Q: The target is a bacterial nucleotidyltransferase: MDKTEIKRLINEHYDILVTEYGVSKVGIFGSAAKGTMTEDSDLDIYVEFKKPIGFTFVRFVEYLENLFERKVGVITKDGIENIRVKEVAKDIKRTLSYV

The starting minibinder is: MSKEEKLFLKFLEMVEINKPYLDLENEKTKTAYDLFKEAGEKIKKANDKKEKIKEILEENQPIFSELIGFLAELIAKKDEKLWEEMKEIVKQ

Predicted starting complex, target first:
Amino acid sequence: MDKTEIKRLINEHYDILVTEYGVSKVGIFGSAAKGTMTEDSDLDIYVEFKKPIGFTFVRFVEYLENLFERKVGVITKDGIENIRVKEVAKDIKRTLSYV
Amino acid sequence: MSKEEKLFLKFLEMVEINKPYLDLENEKTKTAYDLFKEAGEKIKKANDKKEKIKEILEENQPIFSELIGFLAELIAKKDEKLWEEMKEIVKQ
């Protein structure tokens, strides 16, 4: 699954992401954004929410995992700022590709 | 107990188990950790734990919604077993 197909699938379901989960912005990063993704790779998703969603975050991640039929790693802006290894945070910012 | 109360208890367990992976020098992370640790201690001491859980969730709902999402994101990548248990609860 390449970057274009991932973005297409997100766009096809974007109404649900907005209405059910309050998503205001979504992007991909990591191997998917770099074009090095394998069938065993997790899909890395950056997200912003209009307001805090609490435990609905758990349902959101599961929704994406069912949609992409693989593990999905979700990170927010605050999540990036809390990464201890700052080179990892830099790599996320460099590879981030907004949908 | 309600689904939300079950999730909250599981989440408190996740926070304590995953303490070593939290950057407690980050101010928001420390505030969230301290709030949830305090909540857990109040529940332990309570005579009616179910009523205490309900009280805590009602009194703190706006801030807890934000901090739950924030910490859940950080912890989910470190404790897959507990994360899978939380996902199972939300499916119901």
């Amino acid at each position: 699954m390449d970057k274009t197909e991932i973005k297409r699938l997100i766009n096809e379901h974007y109404d649900i992401l907005v209405t059910e989960y309050g998503v205001s912005k979504v992007g991909i990063f990591g191997s998917a954004a770099k074009g090095t993704m394998t069938e065993d790779s997790d899909l890395d998703i950056y997200v912003e929410f209009k307001k805090p969603i609490g435990f609905t975050f758990v349902r959101f991640v599961e929704y994406l995992e069912n949609l992409f039929e693989r593990k999905v790693g979700v990170i927010t802006k605050d999540g990036i700022e809390n990464i201890r290894v700052k080179e990892v945070a830099k790599d996320i910012k460099r590879t981030l590709s907004y949908v | 107990m309600s689904k939300e109360e079950k999730l909250f208890l599981k989440f408190l367990e996740m926070v304590e188990i995953n303490k070593p992976y939290l950057d407690l020098e980050n101010e928001k992370t420390k505030t969230a950790y301290d709030l949830f640790k305090e909540a857990g201690e109040k529940i332990k001491k309570a005579n009616d734990k179910k009523e205490k859980i309900k009280e805590i969730l009602e009194e703190n709902q706006p801030i807890f919604s934000e901090l739950i999402g924030f910490l859940a994101e950080l912890i989910a990548k470190k404790d897959e077993k507990l994360w899978e248990e939380m996902k199972e609860i939300v499916k119901q």

A: Every structure and binding outcome here comes from computation rather than experiment.

Q: Does F8I, in binder helix 1, strengthen binding?

A: The start has no reliable pose, so F8's contacts are unknown. Predicted binding gets weaker, with no clear interface to explain why.

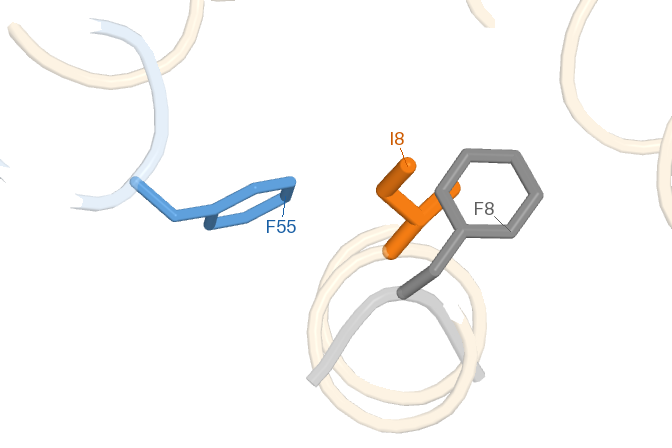
F8I near target F55, with the old side chain gray, the new one orange and target residues blue. These views use one predicted model apiece and draw its polar contacts as dashes; only those that persist from model to model count as bonds in the text.

Q: With F11L, in the same helix, does binding go down?

A: Yes, predicted binding goes down. Neither version settles into a dependable pose, so the cause is unclear.

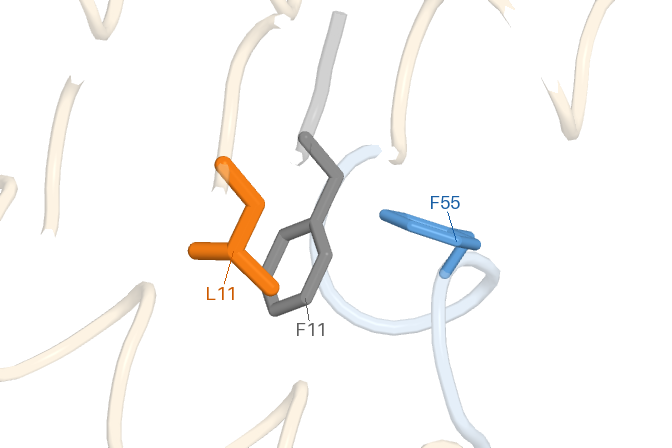
F11L near target F55.

Q: F8N+N26L+K87M changes helix 1, a loop and helix 4. True or false: it binds about as well as the start?

A: False; it is predicted to bind worse. Its placement is also uncertain, and the start remains the running best.

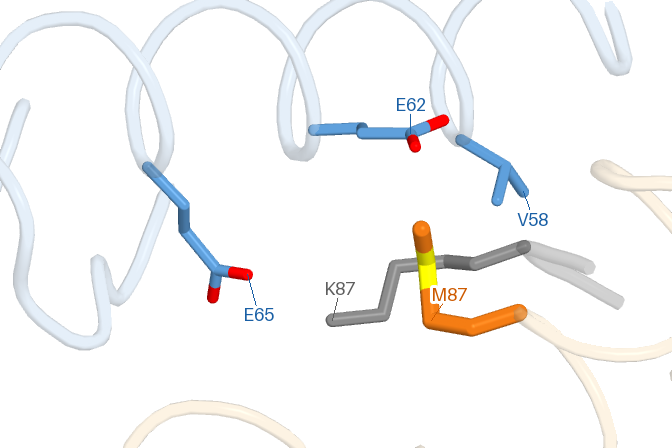
K87M with target V58, E62 and E65.

Q: Does K91R, in helix 4, make a better or a worse binder?

A: A better one, as modelled, and it becomes the running best. A defined pose appears, with R91 forming a salt bridge to target E62. Arginine's broader charged group may engage that carboxylate more readily than lysine's amine.

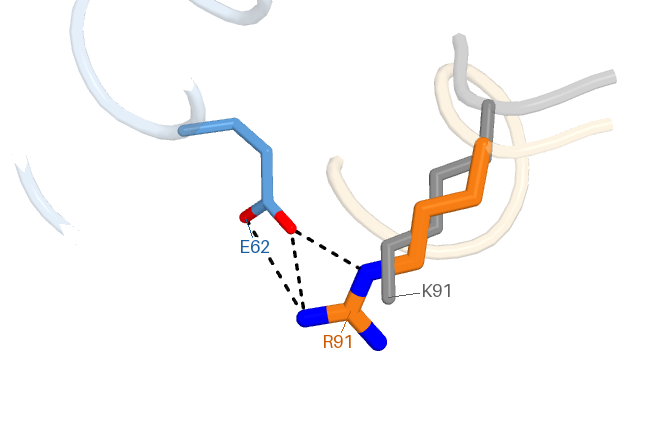
K91R beside target E62.

Q: In helix 3, I68 rests against target G54 and F55, and F70 against target D78 and N82. Would I68F+F70N+R91K disrupt binding?

A: Yes, predicted binding falls sharply and the pose becomes uncertain. Losing the arginine probably contributes, but the three effects cannot be separated.

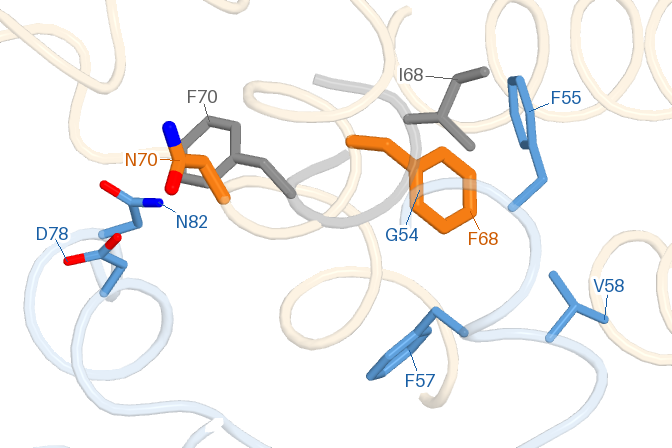
I68F+F70N with target G54, F55, D78 and N82.

Q: F8 contacts target F55, loop residue D23 grazes target R84, and F70 meets target D78 and N82. Does F8Q+D23E+F70Y strengthen binding?

A: No, computed binding weakens, with no dependable pose. Making two contacting phenylalanines more polar may cost packing.

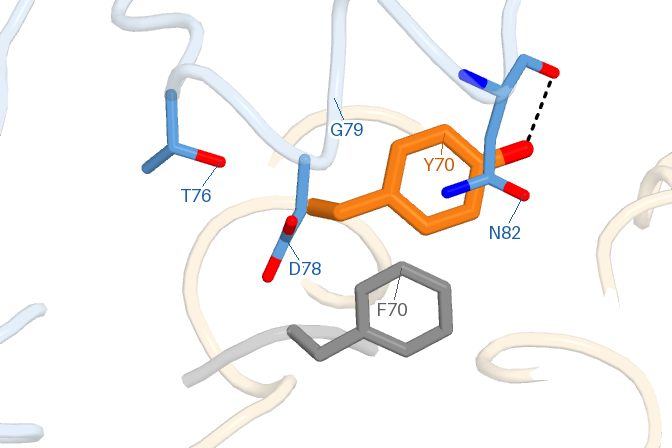
F70Y with target T76, D78, G79 and N82.

Q: Y21 in helix 1 has no stable partner, while V90 in helix 4 touches target V58 and R59. Does binding drop with F8Y+Y21W+V90E?

A: Yes, it is predicted to drop. Y8 still meets target F55, W21 has no stable partner either, and E90 adds a salt bridge to target R59. These contacts do not explain the loss.

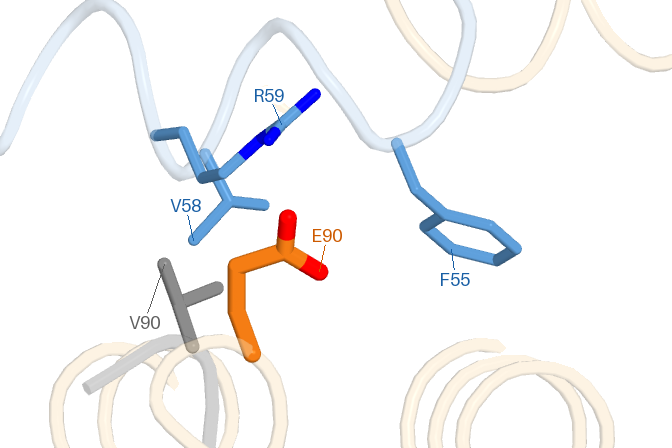
V90E with target F55, V58 and R59.

Q: E4 in helix 1 brushes target F55, S65 in helix 3 shares a backbone hydrogen bond with target G54, and R91 pairs with target E62. Is E4V+S65L+R91Y about equal to the running best?

A: No, it is predicted to bind far worse and has no settled pose. Tyrosine cannot keep the salt bridge, and leucine may crowd the closely paired backbones.

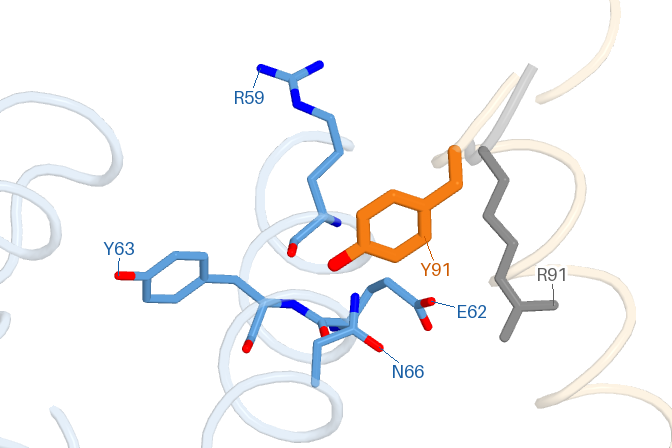
R91Y laid onto the earlier pose, near target R59, E62, Y63 and N66.

Q: F8V+S65I+V90D revisits positions facing target F55, G54, and V58 with R59. Better or worse?

A: Much worse in the prediction, again without a reliable pose. Lost hydrophobic contact could matter, as could the modest helix-forming tendency of valine and aspartate.

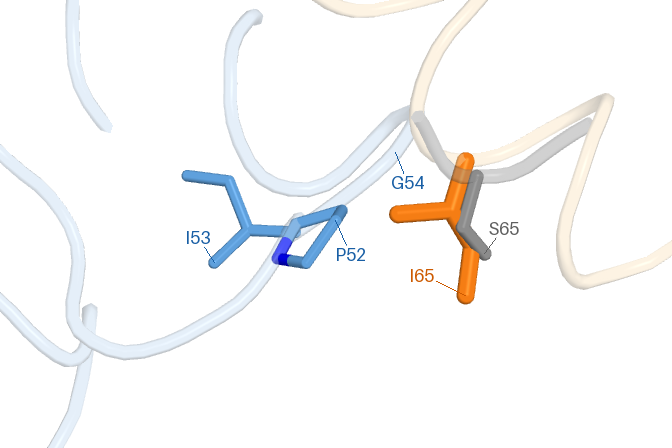
S65I laid onto the earlier pose, near target P52, I53 and G54.

Q: With R91 in place and F8 against target F55, would F8I alone disrupt binding?

A: Yes, modelled binding suffers greatly and the pose becomes uncertain. Hydrophobicity alone seems insufficient here; phenylalanine's flat ring probably fits the target's ring better.

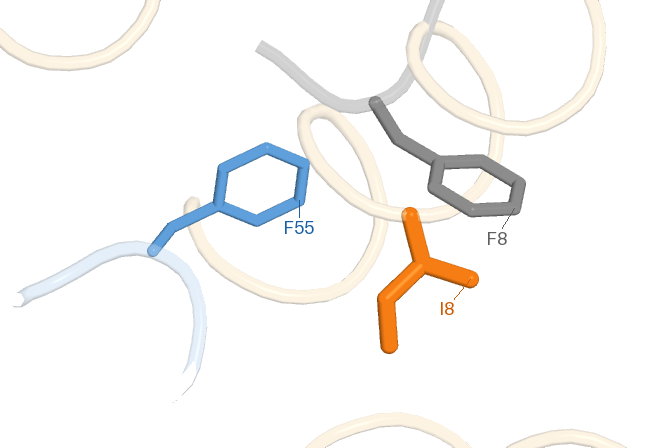
F8I beside target F55.

Q: F11 also contacts target F55, K28 in helix 2 forms a salt bridge with target D78, and L74 in helix 3 grazes target G79 and N82. Does F11I+K28I+L74M strengthen binding?

A: No, predicted binding is far weaker, with no clear placement. A ring and a charge pair disappear together, and either loss could matter.

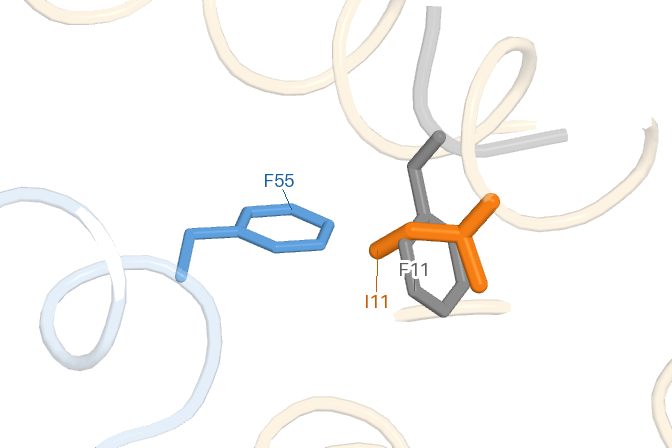
F11I beside target F55.

Q: I63, in helix 3, makes no lasting target contact. Does binding go down with I63E?

A: No, predicted binding goes up, and I63E joins K91R in the running best. E63 makes no lasting contact either, so the interface offers no direct explanation.

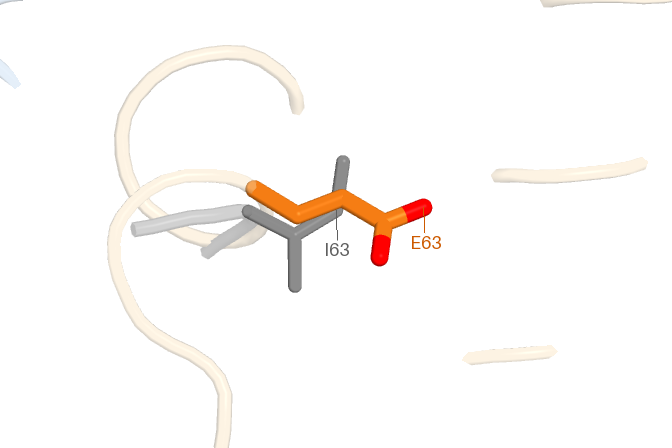
I63E, with no target residue close enough to draw.

Q: G69, in helix 3, only brushes target G54. True or false: G69P leaves binding about the same?

A: False; it is predicted to bind far better and is kept. P69 sits against target G54 and F57. Binder N26 gains contact with target N82, while binder E73 loses target F57. Proline often disturbs helices, but here its ring may fill space that glycine leaves empty.

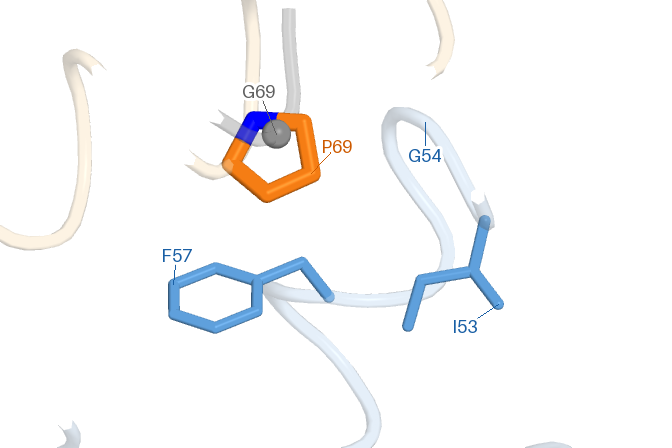
G69P with target I53, G54 and F57.

Q: E66, in helix 3, touches target P52 and lies near the similarly charged target D78. Is E66L better or worse?

A: Worse, by prediction. L66 keeps the contact with target P52 and removes the apparent repulsion, so the contacts leave this unexplained. E66 stays.

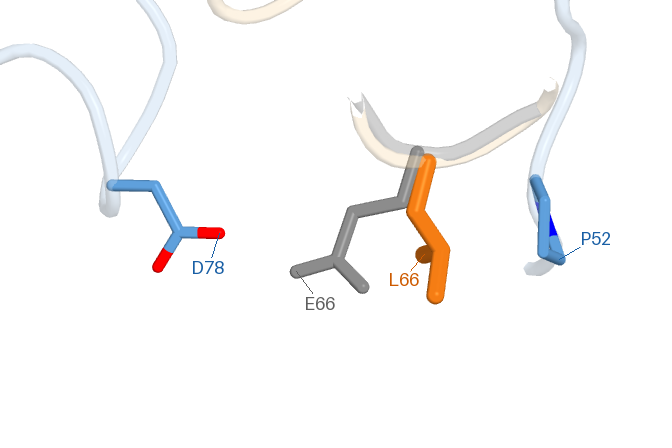
E66L with target P52 and D78.

Q: Y21 now grazes target R84, and V90 meets target V58 and R59. E73, in helix 3, touches target I75 and T76, hydrogen bonding to the latter. Would Y21H+E73S+V90A disrupt binding?

A: No, it enhances predicted binding, and all three carry forward. H21 still grazes target R84, S73 keeps only target I75, and A90 only target V58. Elsewhere, binder D23 gains a salt bridge to target K86, T29 a hydrogen bond to target N82, and S65 a backbone bond to target I53. Smaller side chains may let the binder settle differently, though no single substitution can be credited.

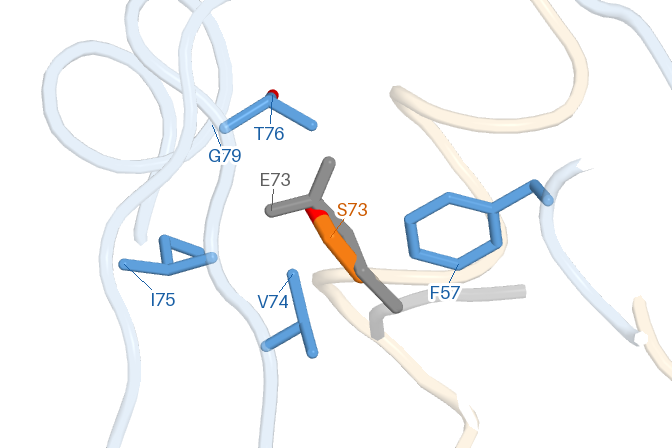
E73S with target F57, V74, I75, T76 and G79.

Q: Loop residue L22 brushes target R84, and K28 pairs with target D78. K87 touches target V58 and E62 and pairs with target E65. Does L22Q+K28N+K87N strengthen binding?

A: No, computed binding is much weaker. Q22 and N28 form hydrogen bonds with target R84 and N82 respectively, but both lysine salt bridges vanish, as do the links from D23 to target K86 and T29 to target N82. The new bonds apparently cannot compensate.

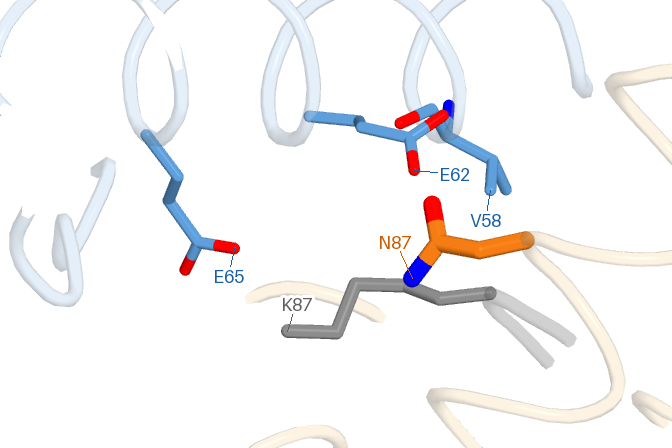
K87N with target V58, E62 and E65.

Q: L74 now rests against target G79, N82 and I83. Does binding go down with L74V?

A: Yes, predicted binding declines. V74 has no stable contact, binder P69 loses target G54, and binder K77 loses target G73 and its salt bridge to target D42. Valine is probably too short to reach, loosening its neighbours too.

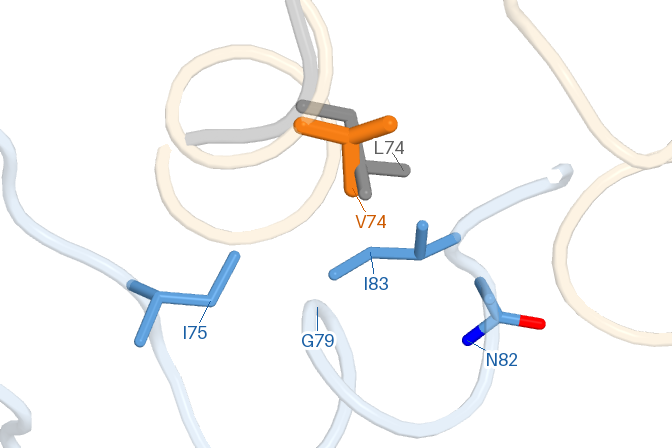
L74V with target I75, G79, N82 and I83.

Q: Which design is best overall?

A: The one carrying Y21H+I63E+G69P+E73S+V90A+K91R, which has a confident modelled interface and is predicted to bind far better than the start: MSKEEKLFLKFLEMVEINKPHLDLENEKTKTAYDLFKEAGEKIKKANDKKEKIKEILEENQPEFSELIPFLASLIAKKDEKLWEEMKEIARQ

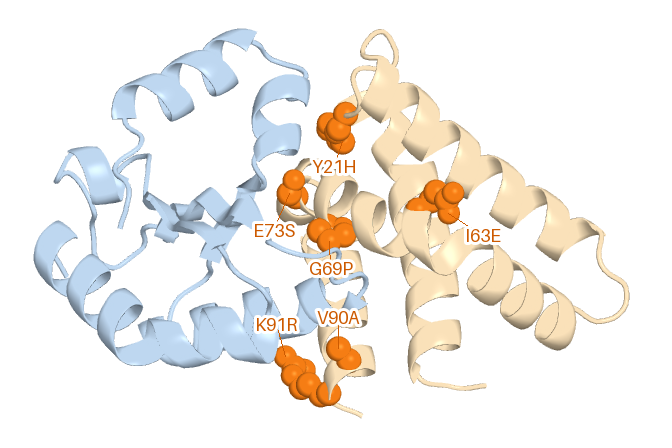
The final complex, with the target pale blue, the binder pale orange and side chains that differ from the start as orange spheres.

Q: What does this target want from a binder?

A: The predictions favor hydrophobic cover for target G54, F55, F57 and V58. The binder supplies phenylalanines at 8 and 11 and proline at 69, supported by I68 and the untested L7, A72, W83 and M86. Binder F70 and L74 cover a second patch around target G79 and N82, where leucine's reach seems to matter.

Around these patches, they favor complementary charges: binder R91, K87, K28 and K77 face target E62, E65, D78 and the D42/D44 pair respectively, while binder D23 and E80 face target K86 and K71. Small residues appear to suit binder position 65, where the backbones pair, and positions 73 and 90, although that evidence comes from combined substitutions. Glutamate is preferred at 63 and 66 for unclear reasons.

The predictions argue against trading the helix 1 rings for aliphatic side chains, shortening L74, or neutralizing the binder's bridging lysines and arginine.